# Substitutions in a nanobody designed against a bacterial DUF4326 protein

The starting design was a 117-residue nanobody that could not be placed reliably on its target, a bacterial DUF4326 domain-containing protein. All structures and outcomes here were computed, not measured.

Target: MPQTKVVNVNRDQYDVYIGRGSIWGNPFRIGVDGTRKEVIDKYRIYLENNEKLLYHLQTLRGKRLGCYCKPKDCHGDVIVNTLNNVLGI

Starting nanobody: QVQLQESGGGLVQPGGSLRLSCAASGSISSPSTRGWYRQAPGKQRELVAAILSANVAFYADSVKGRFTISRDNAKNTVYLQMNSLKPEDTAVYYCTAGLRRENTKYWGQGTQVTVSS

The predicted pose of the binder on its target:
């Protein structure tokens, strides 16, 4: 199975959109809820406490996850780390 | 940096129960994901259960409803309660700790579980 990765929707084809407007979107906004690092950390806690998202997380395994963020860090990195590092073999 | 020690394996009859424990030594920064994998002779290692947060766990379909993963953060220990054991559950069971910020997974040395008449 290919590794899950985040791609920039303006540069690459993707399989699943994870940006704002999707169920995967980060509800925390840079400048309002903190710095880029802080909102990503808040997303990590948010995802960990969202049983429905965590249950569906396996549907993203092996997919190209589309977001506008790359090459900057974003919430997609939290998703990828969970899938590849924690649930992968 | 992190060492994991499984215990609680052994020989048990079909329908029996075992409880595996996995103590971590060293610092595990929170949050971490803890899990159990198993490998039977001649087979690939497979995920049995993972606990991603206090309230969310994943289970392999083959163990769902029979196995329960839990975590005691004060003791830095995870458990796997295995009920209604079947011969097909015979394997070496490994615990894991995944450190999401470091993108690192640690493995224990494994504990043997044998389910036989």
């Amino acid at each position: 199975m290919p590794q899950t990765k985040v791609v920039n929707v303006n540069r690459d084809q993707y399989d699943v959109y994870i940006g704002r407007g999707s169920i995967w979107g980060n509800p925390f906004r840079i400048g309002v809820d903190g710095t880029r690092k802080e909102v990503i950390d808040k997303y990590r806690i948010y995802l960990e406490n969202n049983e429905k998202l965590l249950y569906h997380l396996q549907t993203l395994r092996g997919k190209r996850l589309g977001c506008y963020c790359k090459p900057k860090d974003c919430h997609g990195d939290v998703i990828v780390n969970t899938l590849n590092n924690v649930l992968g073999i | 940096q992190v060492q994991l020690q499984e215990s609680g394996g052994g020989l048990v009859q079909p329908g029996g129960s075992l409880r595996l424990s996995c103590a971590a030594s060293g610092s595990i920064s929170s949050p971490s994901t803890r899990g159990w994998y198993r490998q039977a002779p001649g087979k690939q290692r497979e995920l049995v259960a993972a606990i991603l947060s206090a309230n969310v766990a994943f289970y392999a379909d083959s163990v769902k409803g029979r196995f329960t993963i839990s975590r005691d953060n004060a003791k830095n220990t995870v458990y796997l309660q295995m009920n209604s054991l079947k011969p097909e559950d015979t394997a070496v069971y490994y615990c894991t700790a995944g450190l999401r910020r470091e993108n690192t997974k640690y493995w224990g040395q494994g504990t043997q579980v044998t389910v036989s008449s």

Numbering is sequential along each chain, not by antibody convention. Each mutant was built from the parent sequence, the best design at that point, and compared with it.

## F58R

The binder's CDR2 residue F58 had no assignable contacts. F58R left the nanobody a weaker predicted binder and was discarded. Its placement remained uncertain, so no contact explained the decline.

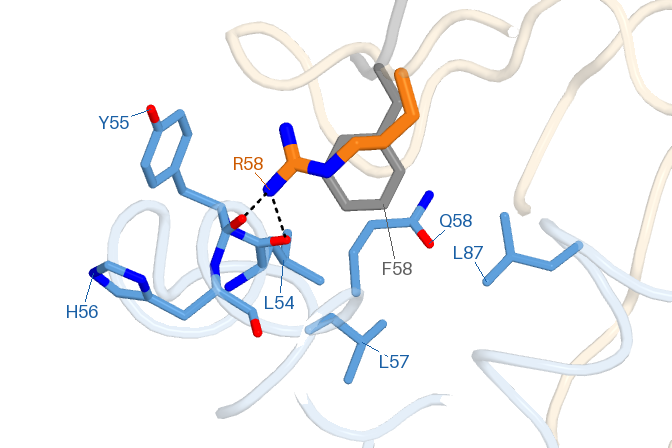
F58R near target L54, Y55, Q58 and L87, with the old side chain gray, the new one orange and target residues blue. These views use one predicted model apiece and draw its polar contacts as dashes; only those that persist from model to model count as bonds in the text.

## F58L

The F58L mutant put an aliphatic side chain at the same position. It was predicted to bind neither more nor less strongly, and F58 was retained. The pose was still unresolved, but this result and that of arginine suggested a preference for hydrophobic character.

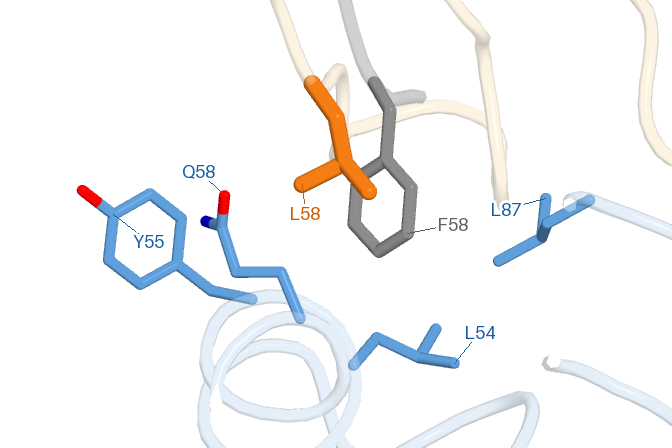
F58L near target L54, Y55, Q58 and L87.

## A54P

A54, also in CDR2, likewise had no known partner. The predicted effect of A54P was favorable, and the mutant became the parent sequence. A defined pose emerged, with P54 only grazing target E51. Proline restricts the backbone and may have helped by steadying the loop.

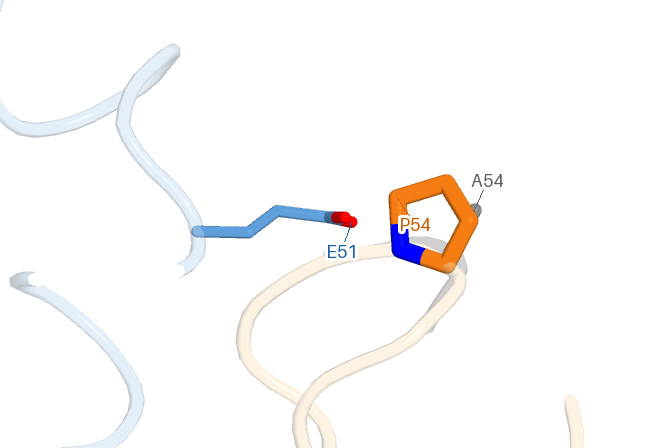
A54P beside target E51, with the old binder laid onto the new pose.

## F58Y/R100I

Binder F58 now lay against target Q58 and L87, while R100 in CDR3 formed a salt bridge with target E48 and contacted T82 and V86. F58Y/R100I gave a stronger predicted binder and was carried forward.

The pose shifted, bringing Y58 against target I89 and I100 against target R44, E48 and T82. Binder T33 also gained target L87. Isoleucine may have suited the nonpolar portions of these helical side chains, but neither substitution could be credited alone.

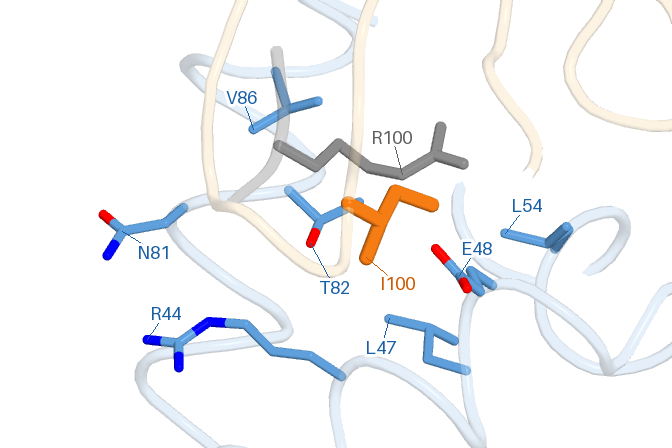
R100I among target R44, L47, E48 and T82.

## T104P

T104 in CDR3 made marginal contact with target V86. The T104P mutant was predicted to bind far more weakly and was rejected. It could no longer be placed reliably, possibly because proline distorted the loop or removed a needed backbone amide hydrogen.

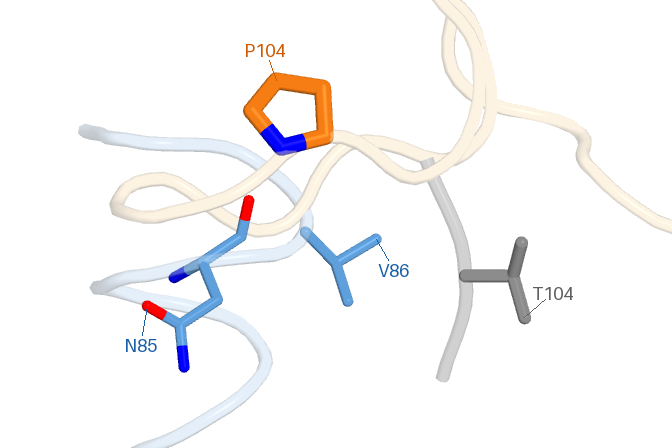
T104P near target N85 and V86, with the mutant laid onto the earlier pose.

## T104W

T104W placed a large aromatic ring at the same lightly engaged position. The computed outcome was worse, so threonine stayed. W104 still only brushed target V86, and the pose shifted, costing binder T33 and Y37 their interactions with target L87. Contacts gained elsewhere apparently did not compensate.

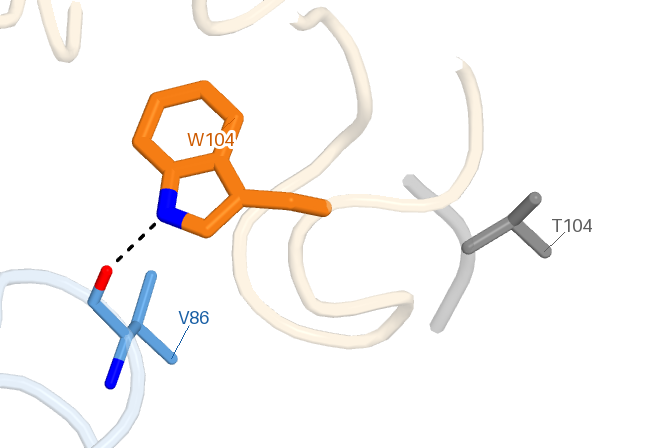
T104W beside target V86, with the old binder laid onto the new pose.

## L52V/Y58K

In CDR2, L52 rested against target L87 and Y58 against target I89. L52V/Y58K left the nanobody a much weaker predicted binder and was dropped. No dependable pose remained. Either shortening the leucine or replacing the ring with a charge could have disrupted this hydrophobic contact area.

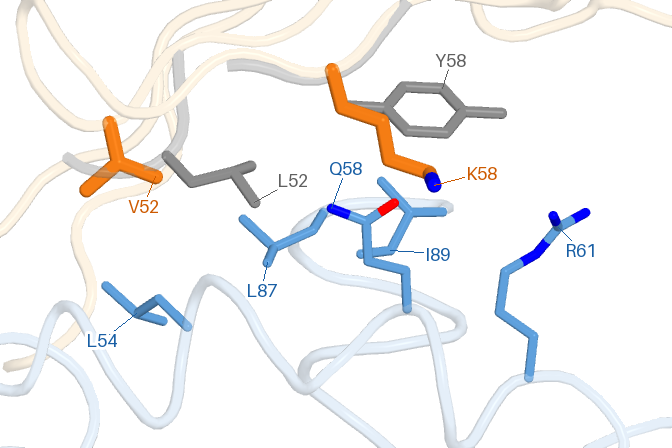
L52V/Y58K near target L54, Q58, L87 and I89, with the mutant laid onto the earlier pose.

## L52K

The L52K mutant altered only the leucine facing target L87. It was much weaker in predicted binding and was not kept. The pose again became uncertain, consistent with a nonpolar site that accommodated charge poorly.

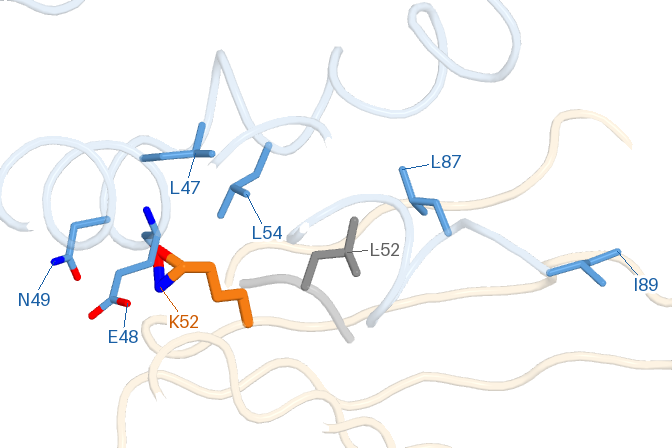
L52K near target L47, L54, L87 and I89.

## N103G

N103 in CDR3 lightly contacted target R44, N81 and V86. The predicted result of N103G was far worse, and asparagine was retained. G103 just reached target N85, while the binder shifted and exchanged several contacts around target L87. Glycine's flexibility may have unsettled the loop.

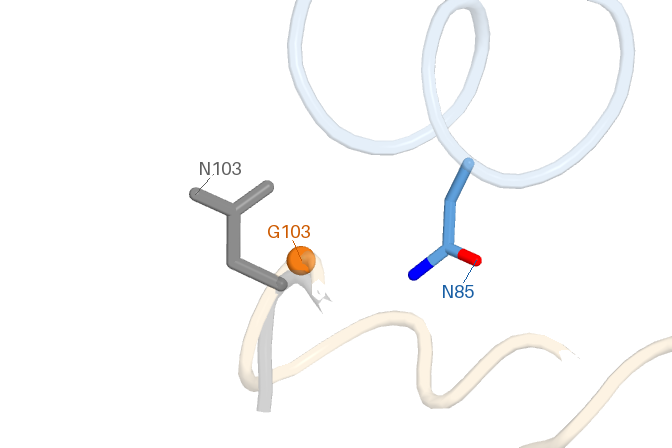
N103G beside target N85, with the old binder laid onto the new pose.

## T33I

T33 in CDR1 sat against target L87. T33I produced a stronger predicted binder, which became the parent sequence. I33 kept that contact, binder Y37 and K105 gained hydrogen bonds to the backbone of target V86, and I100 reached target L47. Replacing a hydroxyl with hydrocarbon probably matched the target leucine better and settled the neighboring residues.

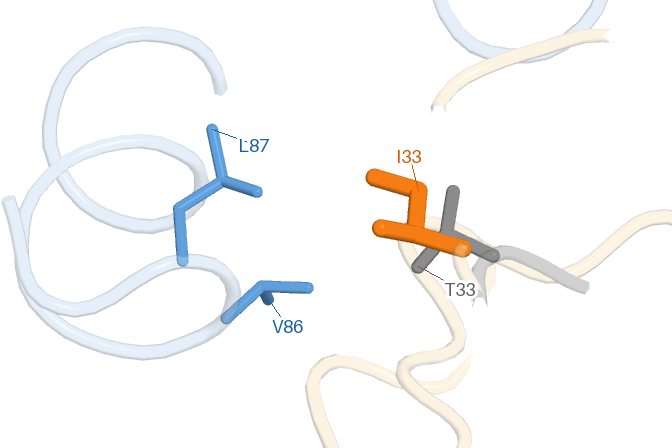
T33I beside target V86 and L87.

## L99Y

L99 in CDR3 only skimmed target V86. The L99Y mutant was predicted to bind more strongly and was adopted. Tyrosine's contact with V86 was equally marginal, so the contacts did not explain the gain.

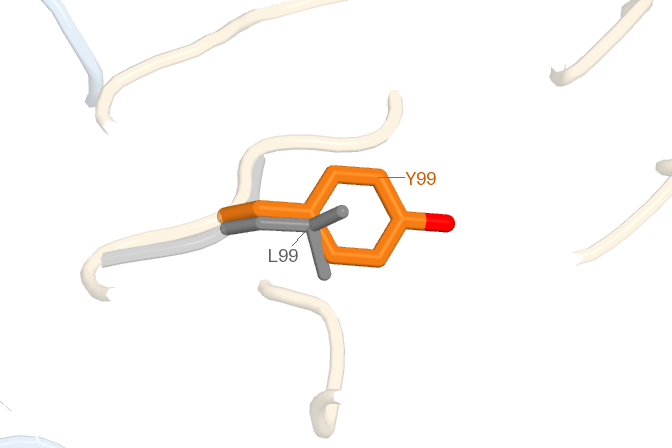
L99Y, with no target residue close enough to be drawn.

## R101S

R101 in CDR3 contacted target I45 and E48, forming a salt bridge with the latter. The modelled effect of R101S was unfavorable, and arginine stayed. Serine kept the I45 contact and hydrogen-bonded to E48, as did the binder backbone. These neutral bonds apparently could not replace the charge pair.

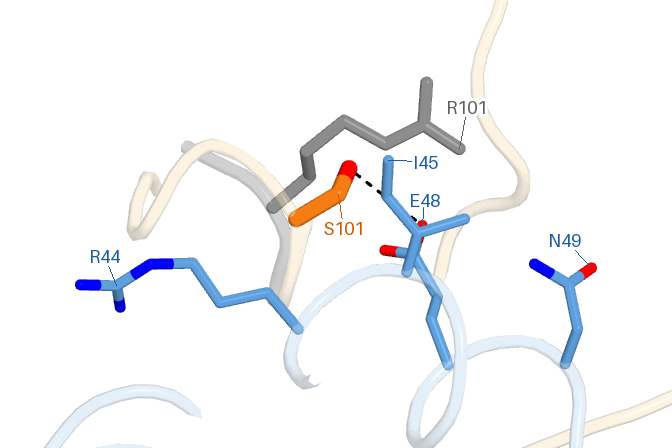
R101S near target R44, I45, E48 and N49.

## S53Q

S53 in CDR2 lay against target E51 and hydrogen-bonded to it. S53Q made the nanobody a far weaker predicted binder and was discarded. Glutamine touched target E51 and L54 but lost the hydrogen bond. The bonds from the binder's N55 backbone to E51 and from its Y37 to the target V86 backbone also disappeared. The longer side chain probably did not fit this close polar arrangement.

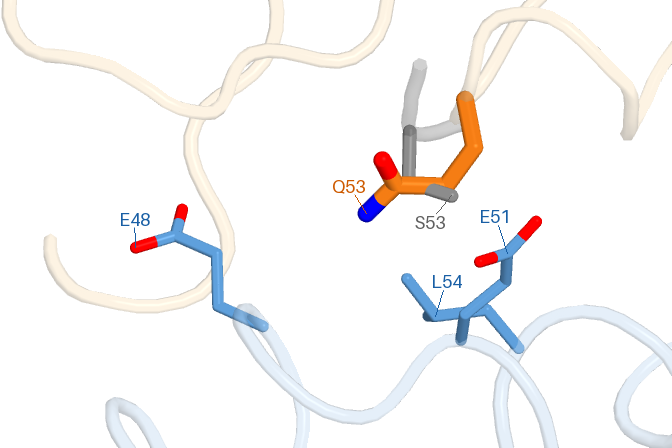
S53Q near target E48, E51 and L54.

## Y99W/R101Q

Binder Y99 grazed target V86, and R101 held the salt bridge to target E48. The Y99W/R101Q mutant was weaker in predicted binding and was set aside. W99 made only faint contacts, while Q101 touched target R44, I45 and E48 and hydrogen-bonded to E48. As with serine, loss of the charge was a plausible cause, although tryptophan's share was unknown.

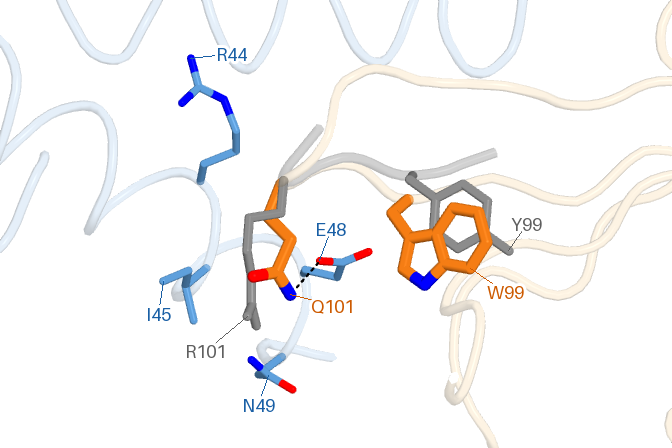
Y99W/R101Q with target R44, I45, E48 and N49.

## I33Y/N103S

Binder I33 contacted target L87, and N103 now rested against target N81. The computed outcome of I33Y/N103S was worse, and neither substitution was kept. Y33 met target V86 instead of L87, S103 hydrogen-bonded to N81, and binder I100 lost target R44 and L47. The lost packing may have outweighed the new hydrogen bonds, but the two substitutions were not separated.

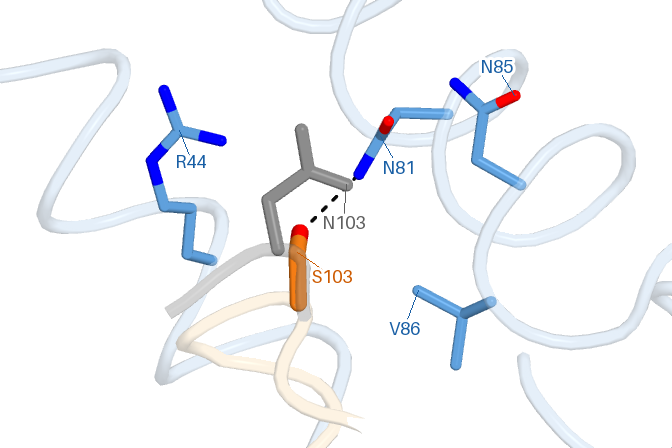
N103S near target R44, N81, N85 and V86.

## G98D

G98 in CDR3 lay at the edge of target V86. G98D left a much weaker predicted binder and was rejected. Aspartate scarcely reached target N85 and V86, while binder I100 lost target L47 and K105 lost its packing against V86. The position may have lacked room for a side chain or tolerated charge poorly.

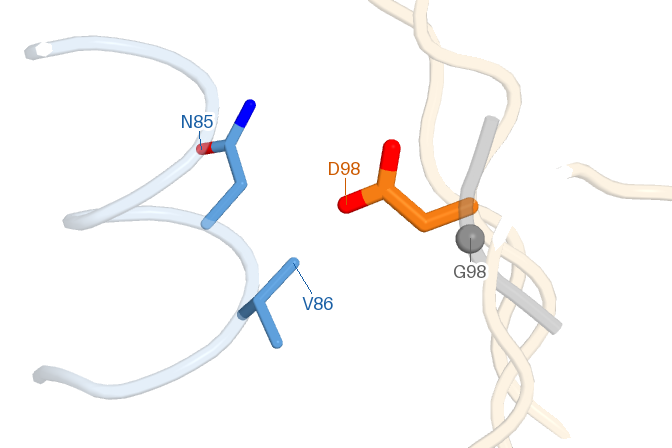
G98D near target N85 and V86.

## The final design and the target's preferences

The best design carried T33I/A54P/F58Y/L99Y/R100I. It had a confidently modelled interface and was predicted to bind far better than the starting design.

Final nanobody: QVQLQESGGGLVQPGGSLRLSCAASGSISSPSIRGWYRQAPGKQRELVAAILSPNVAYYADSVKGRFTISRDNAKNTVYLQMNSLKPEDTAVYYCTAGYIRENTKYWGQGTQVTVSS

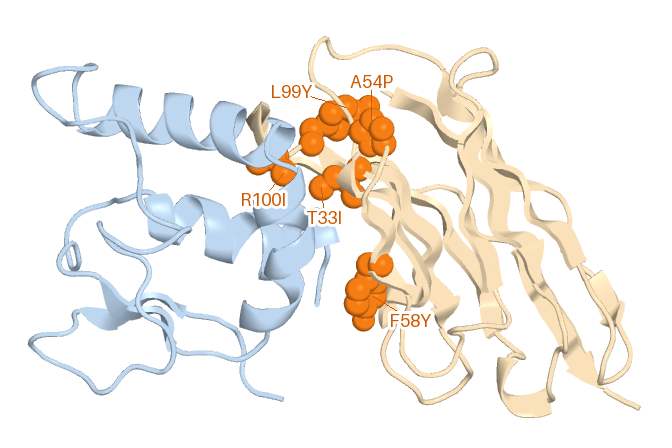
The final complex, with the target pale blue, the binder pale orange and side chains that differ from the start as orange spheres.

The predictions favored hydrophobic coverage of target L87, supplied by binder I33 and L52 and by framework residues Y37 and L47. Binder Y37 and K105 also hydrogen-bonded to the target backbone across N85 to L87. Binder V56 contacted target L54 and Y55, Y58 ended against target Q58, and the nonpolar I100 lay among target R44, L47, E48 and T82.

The target's two interface glutamates called for different partners. E48 was best served by the positive charge of binder R101, and E51 by hydrogen bonds from the small S53 and from N55. Proline at binder position 54 and tyrosine at 99 were favored despite little direct contact.

The predictions argued against positive charge at binder positions 52 and 58, a longer side chain at 53, and neutral replacements at 101. They also disfavored aspartate at 98, glycine at 103, and proline or tryptophan at 104, all CDR3 positions that hardly touched the target when substituted yet appeared to support the rest of the interface.